The target was a glycosyltransferase family 2 protein from Klebsiella pneumoniae, and the sequence used may represent only one domain of it.

Target sequence: MSDKRPLLSIIIPVFNNELYIKQTLTSVFEQIDNDVEVIIVNDGSTDNSAALIQKAIDEYQGTGDLHLLASKMLAYP

The site combined loops with a helical face. One loop stretch contributed Phe15, Asn16, Glu18 and Leu19, and another contributed Ser45, Thr46, Asp47 and Asn48. The helix displayed the nonpolar Ala51 and Leu52, followed by Gln54, Lys55 and Asp58. The binder was an antibody Fv of 223 residues.

Starting design: VH: QVQLQQPGTDLVKPGASVKLSCKASGYESDVFSMHWVKQRPGQGLEWIGNIINYNDEINQNEKFKNKATLTVDKSSSTAYMHLSSLTSEDSAVYYCAISEYRPTYWGQGTTLTVSS VL: DIVMTQSQKFMSTSVGDRVSVTCKASQNIRNNLAWYQQKPGQSPKALIYSASNRASGVPDRFTGSGSGTDFTLTISDVQSEDLTEYFCEQDYSSHRTFGGGTKLEIK

A model of the two together, with the target as the first chain:
């Protein structure tokens, strides 16, 4: 893909939102085109949010530019 | 309706290892996490760890990092927990529990007895 | 670790009463709190998730409330089958932790 600068950046912050994140991303992904970037910020989710986001990105067939900015929370005593 | 199948009992000798299984069915999403929880008689619940099937991410209680190893076989929808170097302190009921979304659904548990 | 405290191990109640089981987190866990019921010899059954959402098939008499550090499971119109044990769980951290449990007994 080209290094095209988007006309619009959509930022979606996520924390422990596994109940709704699929619906949210589906709605957004259906409405964007190659002029839009979507930046999904996973703020250390501890539920299935991160995996659901990655799946939605993997399945996306459109022309929008998708980015996942995430930190992985590690279990520590 | 999601269902988890665990063997009811397992009897092992001290120093041995065991691999506990948990077969999942009836889940609707290809993204779920499988949790393992220990309960000794008359005691509370202790989380061992989880594995997320989609990306194989593992989160584990540090207390169990040298005791338990978590895996999943995606083709059979079966999660496994390998417990090593068994002692009497490992005698407990071990539950698997699945979360696609909240809430979490639990298996019936496997009663593990470590007997000399 | 996030410590979950259920200060009352036992509570006496009667059929038809309203009873409240409490759970306190050692830090702010937002609404990342579940309630489970466990009958003797059985596995835990989910009642409440995300502090206040009733799991499918759970009777309306079970209500969850609270956020942050202080959480309550309220059982209105207690039935005989409700006289069993209740645990809270936090899922704010990857390292899940449980309360010690509260047993409801006949008065």
């Amino acid at each position: 893909m080209s290094d095209k600068r988007p006309l619009l950046s959509i930022i979606i912050p996520v924390f422990n939102n596994e109940l709704y994140i699929k619906q949210t991303l589906t709605s957004v992904f259906e409405q964007i085109d190659n002029d839009v970037e979507v930046i999904i910020v996973n703020d250390g989710s501890t539920d299935n949010s991160a995996a659901l986001i990655q799946k939605a990105i993997d399945e996306y067939q459109g022309t929008g530019d998708l980015h996942l900015l995430a930190s992985k929370m590690l279990a520590y005593p | 309706q999601v269902q988890l199948q665990q063997p009811g009992t397992d009897l092992v000798k001290p120093g041995a290892s065991v691999k506990l299984s948990c077969k999942a069915s009836g889940y609707e999403s290809d993204v779920f996490s499988m949790h393992w929880v220990k309960q000794r008689p008359g005691q509370g619940l202790e989380w061992i760890g989880n594995i997320i099937n989609y990306n194989d991410e593992i989160n584990q209680n540090e207390k169990f990092k040298n005791k338990a190893t978590l895996t999943v076989d995606k083709s059979s929808s079966t999660a496994y927990m390998h417990l090593s170097s068994l002692t009497s302190e490992d005698s407990a009921v071990y539950y698997c529990a699945i979360s696609e979304y909240r809430p979490t659904y639990w298996g019936q548990g496997t009663t593990l007895t470590v007997s000399s | 670790d996030i410590v979950m405290t259920q200060s009352q191990k036992f509570m006496s109640t009667s059929v038809g009463d309203r009873v409240s089981v409490t759970c306190k987190a050692s830090q702010n866990i937002r609404n990342n709190l579940a309630w489970y019921q466990q009958k003797p010899g059985q596995s835990p059954k989910a009642l409440i998730y995300s502090a206040s959402n009733r799991a499918s098939g759970v009777p309306d008499r079970f209500t969850g409330s609270g956020s942050g550090t202080d959480f309550t499971l309220t059982i209105s119109d207690v039935q005989s089958e409700d006289l069993t044990e209740y645990f809270c769980e936090q899922d704010y951290s990857s390292h899940r932790t449980f309360g010690g449990g509260t047993k409801l007994e006949i008065k």

Heavy and light chain residues carry the prefixes H: and L:, target residues carry none, and numbering runs sequentially along each chain. All structures and outcomes were computed rather than measured, so every statement about binding is a prediction. A script chose the substitutions, and each design was compared with its parent, the best design up to that point.

Design 1 changed H:serine 99 to glutamine in CDR-H3, and the modelled interface deteriorated. The serine had used its backbone to hydrogen bond with Asn48. With glutamine, the complex could not be modelled reliably, so there were no new contacts from which to read a cause. The starting design remained the parent.

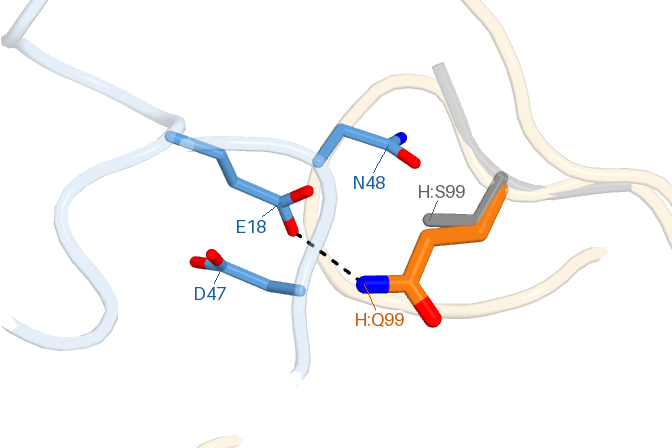
H:serine 99 to glutamine, with the old side chain in gray, the new one in orange, and target residues Glu18, Asp47 and Asn48 in blue. Dashes in these pictures mark polar contacts in a single prediction; some don't hold up in repeat predictions, and the text doesn't count them.

Design 2, H:tyrosine 54 to leucine in CDR-H2, came out behind in the prediction. The tyrosine had lain against Gln54 and Lys55 of the target helix and formed a hydrogen bond with Asp58. Leucine has neither a flat ring nor a hydroxyl, which may explain the loss, although its placement was too uncertain to confirm this. The substitution was dropped.

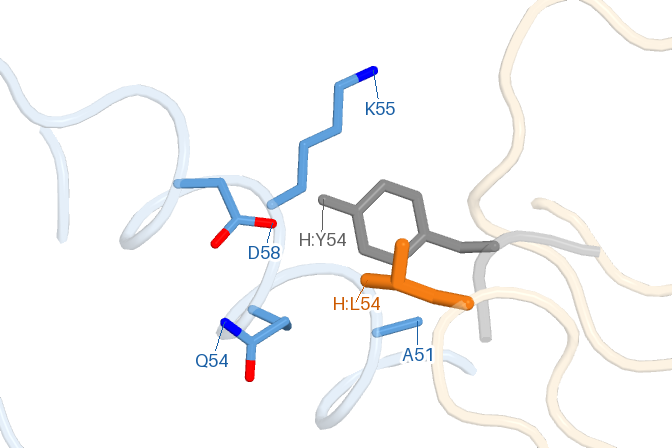
H:tyrosine 54 to leucine, shown with target residues Ala51, Gln54, Lys55 and Asp58.

Design 3 changed H:asparagine 55 to isoleucine, also in CDR-H2, and the modelled interface improved. Asparagine had only grazed Ala51, whereas isoleucine settled against Ala50, Ala51 and Gln54. The alanine methyl groups offer a small nonpolar patch, which a branched hydrocarbon probably covered better than a polar amide. This design became the parent.

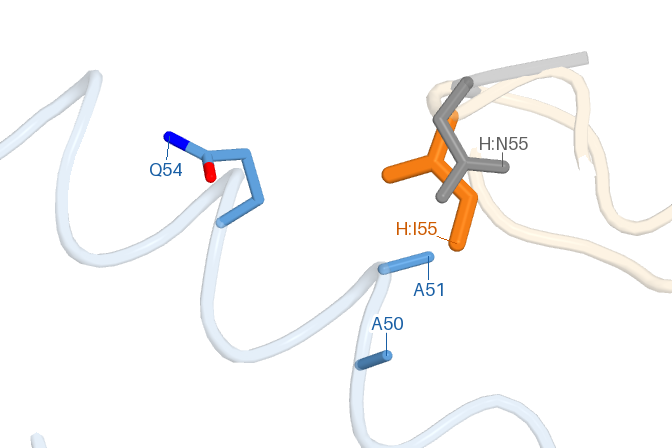
H:asparagine 55 to isoleucine, shown with target residues Ala50, Ala51 and Gln54.

Design 4 paired H:serine 33 to glutamine in CDR-H1 with L:serine 94 to glutamine in CDR-L3, and it came out ahead in the prediction. H:Ser33 had bonded to Asn48 through both backbone and side chain, while H:Gln33 instead hydrogen bonded to the backbone of Thr46 and Asp47. L:Gln94 kept the serine's contact with Thr46 and added a hydrogen bond to the Ser45 backbone. Elsewhere, L:Asn32 gained a hydrogen bond to Asn16, H:Val31 lost contact with Lys55, and L:Tyr92 lost its backbone bond to Thr46. The longer amides seemed suited to reaching the loop's main chain, but neither could be credited alone. Both were carried forward.

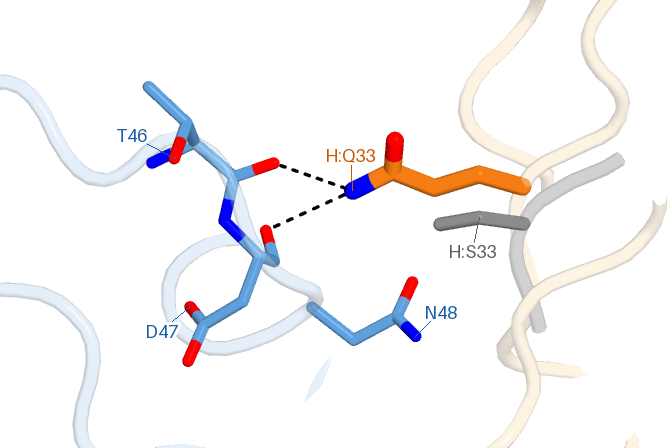
H:serine 33 to glutamine, shown with target residues Thr46, Asp47 and Asn48.

Design 5 changed H:isoleucine 52 to glutamine and returned H:isoleucine 55 to asparagine, a CDR-H2 pair that was expected to help. H:Ile52 had made only glancing contact with Asn48 and Ala51, but glutamine hydrogen bonded to the former and rested against the latter. H:Asn55 gave up the isoleucine's packing against Ala51 and Gln54 and held no lasting contact. H:Gln33 also gained packing against Asp47, while H:Tyr101 drew away from Glu18. Since isoleucine had earlier been favored at H:55, the glutamine plausibly outweighed its removal, though it was not tested alone. This design became the parent.

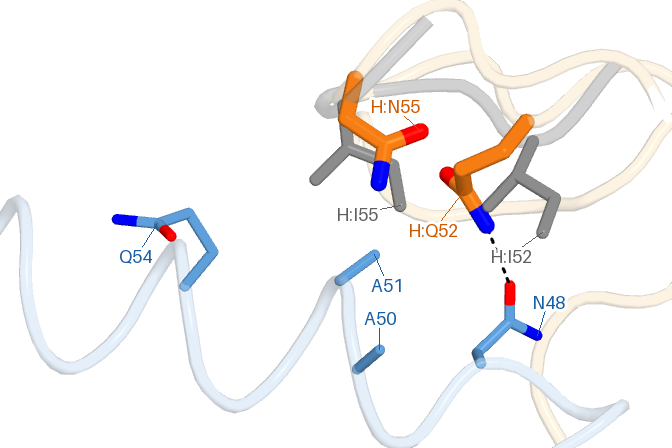
H:isoleucine 52 to glutamine and H:isoleucine 55 to asparagine, shown with target residues Asn48, Ala50, Ala51 and Gln54.

Design 6 combined H:serine 99 to glutamine with L:glutamine 94 to asparagine, and the prediction was essentially unchanged. H:Gln99 retained the backbone bond to Asn48 and added a hydrogen bond to Glu18. The shorter L:Asn94 still met Thr46 but no longer bonded to Ser45. H:Gln33 gained a backbone bond to Asn48, and H:Tyr101 regained contact with Glu18. Gains and losses may have cancelled, and the contrast with design 1 suggested that the effect of H:Gln99 depended on its surroundings. The parent was kept.

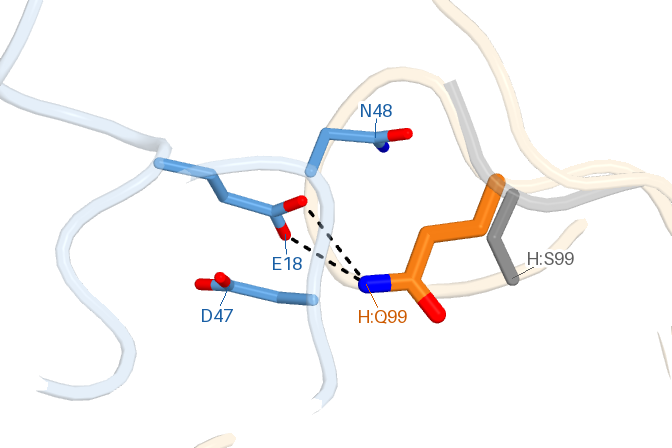
H:serine 99 to glutamine, shown with target residues Glu18, Asp47 and Asn48.

In design 7, H:glutamine 52 to leucine came with L:asparagine 32 to tyrosine in CDR-L1, and the modelled interface deteriorated sharply. Leucine could not replace the amide's hydrogen bond to Asn48 and scarcely reached Ala51. The tyrosine preserved the hydrogen bond to Asn16 and added packing there. However, L:Gln94 and L:Arg96 lost their bonds to the backbone of Ser45 and Thr46, respectively, and H:Gln33 lost its packing against Asp47. A looser hold along this loop was the likely cost, and either substitution could have contributed. Neither was retained.

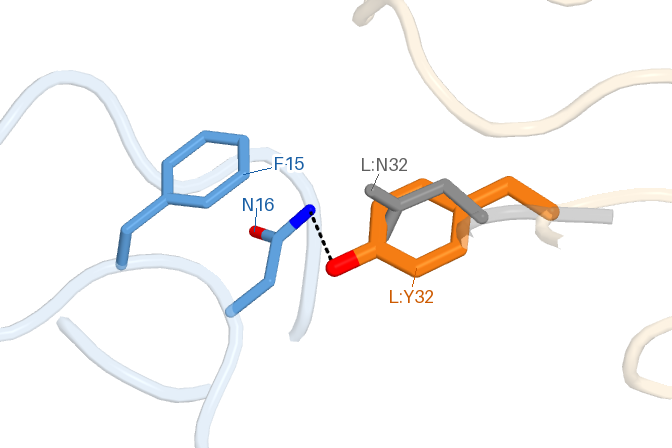
L:asparagine 32 to tyrosine, shown with target residues Phe15 and Asn16.

Design 8, H:serine 99 to glycine with L:serine 93 to threonine in CDR-L3, was expected to hurt. Glycine maintained the backbone bond to Asn48, threonine brushed Thr46 just as serine had, and L:Tyr49 gained contact with Leu19. These contacts did not explain the decline, though glycine can make a loop more flexible. The parent stayed in place.

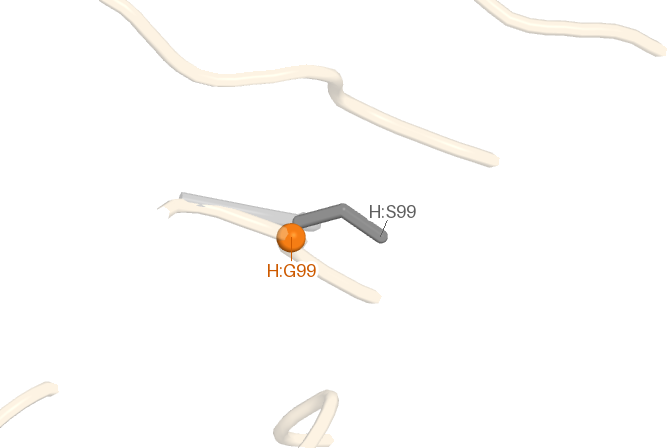
H:serine 99 to glycine, with no target residue near enough to be drawn.

Design 9 changed L:tyrosine 49 to phenylalanine in the framework and L:tyrosine 92 to phenylalanine in CDR-L3, and it came out about level in the prediction. At L:49, a marginal contact with Leu19 faded. At L:92, the new ring lay against Phe15 as the old one had. Neither hydroxyl therefore appeared important in this parent, which was retained.

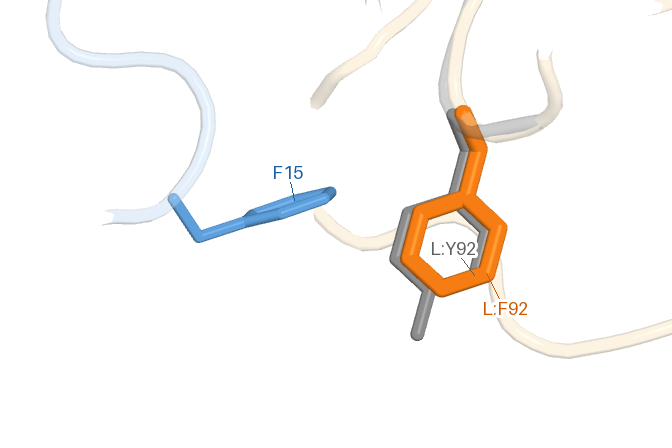
L:tyrosine 92 to phenylalanine, shown with target residue Phe15.

Design 10 joined H:glutamine 33 to alanine with L:glutamine 94 to serine and fell far behind in the prediction. The glutamines had hydrogen bonded to the backbone from Ser45 through Asp47. Their replacements made only faint contact, alanine with Asn48 and serine with Thr46, and the salt bridge from H:Arg102 to Glu18 also disappeared. Together with design 4, this suggested that the pair needed both length and polar ends to engage the loop. The glutamines were kept.

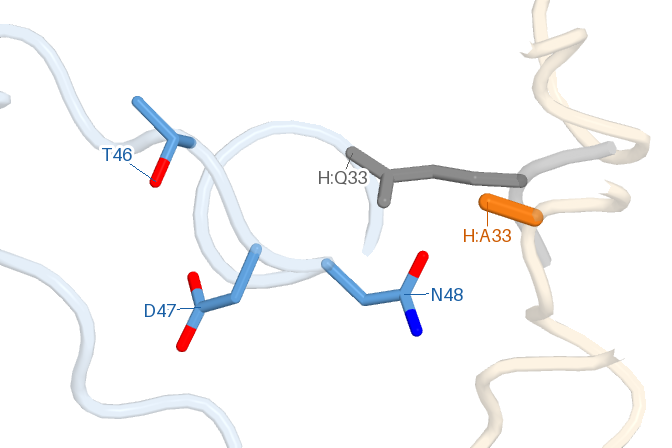
H:glutamine 33 to alanine, shown with target residues Thr46, Asp47 and Asn48.

With H:aspartate 30 to glutamate in CDR-H1 and L:tyrosine 92 to histidine, the modelled interface of design 11 deteriorated. Glutamate preserved the salt bridge to Lys55 and added packing there, but its negative charge lay close to Glu59. Histidine exchanged the tyrosine's contact with Phe15 for a hydrogen bond to Tyr76. H:Tyr101 gained contact with Glu18, while H:Arg102 lost its salt bridge to that residue. Charge repulsion, weaker aromatic packing and the missing bridge were all possible causes. The design was set aside.

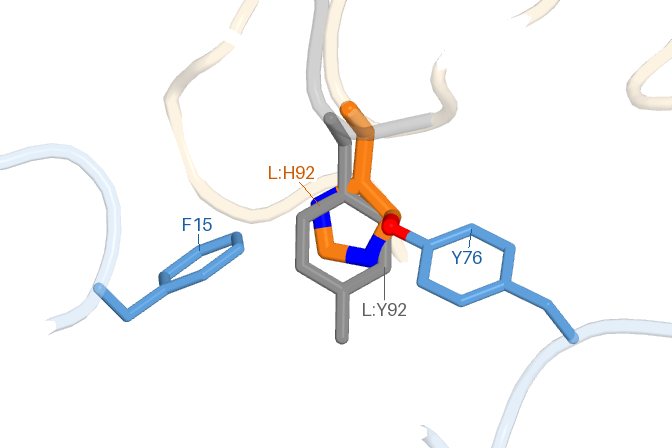
L:tyrosine 92 to histidine, shown with target residues Phe15 and Tyr76.

Design 12 changed H:valine 31 to leucine in CDR-H1 and H:serine 99 to alanine, and it came out behind in the prediction. Like valine, leucine touched Asn48, Ala51, Leu52 and Lys55, and alanine kept the backbone bond to Asn48. H:Asp30 gained packing against Lys55 and H:Tyr101 against Glu18, but the H:Arg102 salt bridge to Glu18 was again lost. That indirect loss may have mattered, since the substituted residues' own contacts offered no explanation. The parent was unchanged.

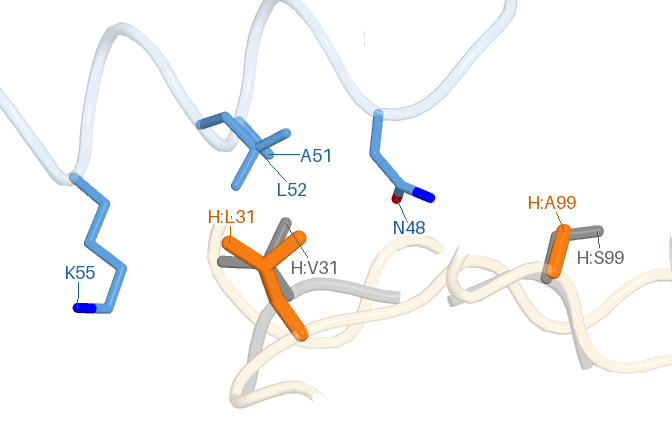
H:valine 31 to leucine and H:serine 99 to alanine, shown with target residues Asn48, Ala51, Leu52 and Lys55.

Design 13, H:tyrosine 101 to threonine in CDR-H3, was expected to make little difference. In the parent, the tyrosine only skimmed Glu18 and Leu52, and the smaller threonine sat against Leu19 instead. The large ring apparently supplied little that a modest contact could not replace. The substitution was not carried forward.

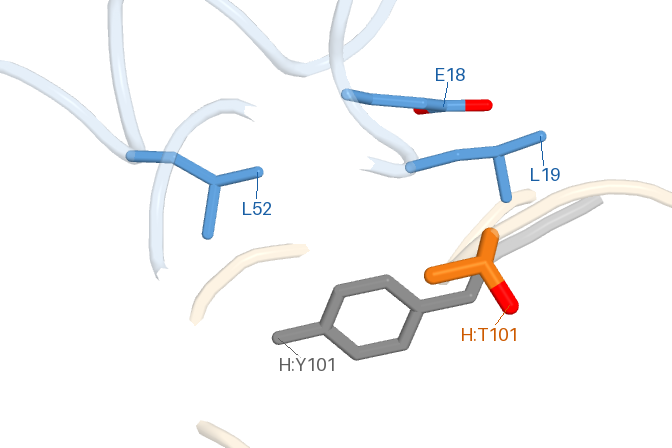
H:tyrosine 101 to threonine, shown with target residues Glu18, Leu19 and Leu52.

Design 14 combined H:valine 31 to threonine with H:tyrosine 54 to glutamine, and the modelled interface deteriorated greatly. Threonine retained the valine's contacts with Asn48, Ala51 and Leu52 but lost Lys55. Glutamine only grazed Ala51 and Lys55, giving up the tyrosine's packing along the helix and its hydrogen bond to Asp58. Both substitutions reduced the nonpolar surface facing the helix, a probable cost that renewed contact between H:Tyr101 and Glu18 did not offset. Both were discarded.

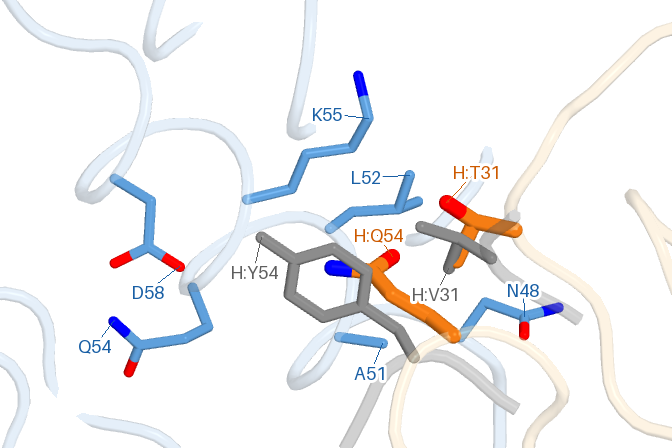
H:valine 31 to threonine and H:tyrosine 54 to glutamine, shown with target residues Asn48, Ala51, Leu52, Gln54, Lys55 and Asp58.

Design 15, H:tyrosine 54 to tryptophan with H:asparagine 55 to arginine, came out far behind in the prediction. Tryptophan still lay against Gln54 and Lys55 but made no hydrogen bond to Asp58. Arginine, like asparagine, found no stable partner, and H:Tyr101 gained contact with Glu18. The result suggested that an aromatic ring without the tyrosine hydroxyl was insufficient, although a penalty from the bulky, charged arginine could not be excluded. The parent was retained.

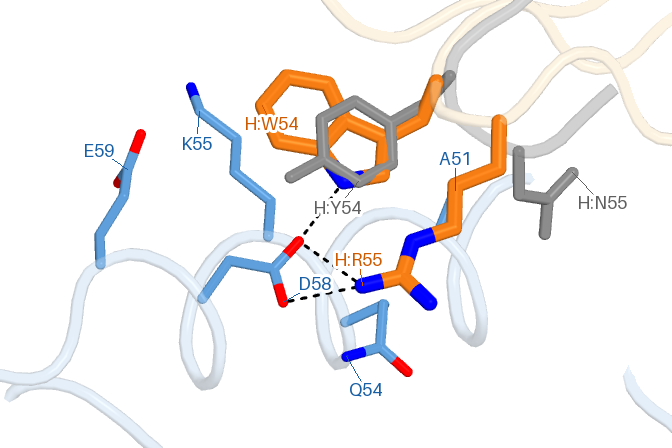
H:tyrosine 54 to tryptophan and H:asparagine 55 to arginine, shown with target residues Ala51, Gln54, Lys55, Asp58 and Glu59.

Design 16 paired H:tyrosine 54 to tryptophan with L:tyrosine 92 to leucine and was expected to hurt considerably. In the parent, H:Tyr54 had engaged Gln54, Lys55 and Asp58, and L:Tyr92 had rested against Phe15. No dependable binding arrangement emerged for the variant, so disruption of those patches remained a conjecture. Neither substitution was kept.

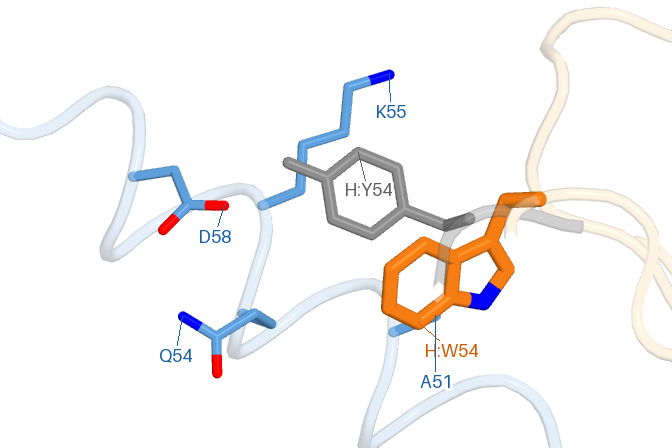
H:tyrosine 54 to tryptophan, shown with target residues Ala51, Gln54, Lys55 and Asp58.

The best overall was design 5, which differed from the start by H:serine 33 to glutamine, H:isoleucine 52 to glutamine and L:serine 94 to glutamine. It came out far ahead of the starting design in the prediction, and its interface was modelled with moderate confidence.

Final design: VH: QVQLQQPGTDLVKPGASVKLSCKASGYESDVFQMHWVKQRPGQGLEWIGNIQNYNDEINQNEKFKNKATLTVDKSSSTAYMHLSSLTSEDSAVYYCAISEYRPTYWGQGTTLTVSS VL: DIVMTQSQKFMSTSVGDRVSVTCKASQNIRNNLAWYQQKPGQSPKALIYSASNRASGVPDRFTGSGSGTDFTLTISDVQSEDLTEYFCEQDYSQHRTFGGGTKLEIK

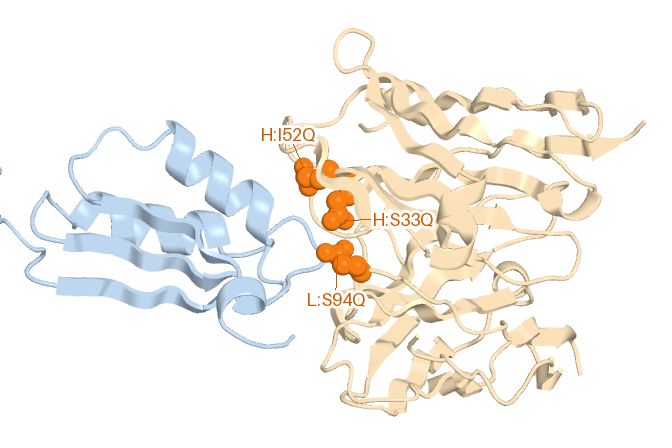
The whole final complex, with the target in pale blue, the binder in pale orange, and side chains that differ from the start as orange spheres.

Taken together, the predictions favored a binder that hydrogen bonded along the target loop from Ser45 to Asn48. Long, neutral amides suited this role, with H:Gln33 and L:Gln94 reaching the loop backbone and H:Gln52 meeting Asn48, although each was tested only alongside another substitution. L:Arg96 and the backbones of H:Ser99, H:Glu100 and L:Asp91 completed that network. Against the helix, the favored arrangement was a compact nonpolar valine at H:31, a short acid at H:30 for Lys55, and a tyrosine at H:54 offering both a ring and a hydroxyl for Asp58. Isoleucine at H:55 helped in the model but was not tried together with H:Gln52. Near the other loop, the best design placed an aromatic ring at L:92 against Phe15, L:Asn32 against Asn16, and the positive H:Arg102 between Glu18 and Asp47.

Phenylalanine at L:49 and L:92 and threonine at H:101 were tolerated without predicted gain. The predictions argued against replacing H:Tyr54, shortening H:Gln33 and L:Gln94 together, or accepting new packing at the expense of the loop hydrogen bonds or the Glu18 salt bridge. No design that replaced H:Ser99 came out ahead, so serine remained the favored choice there, even though its contact ran through the backbone.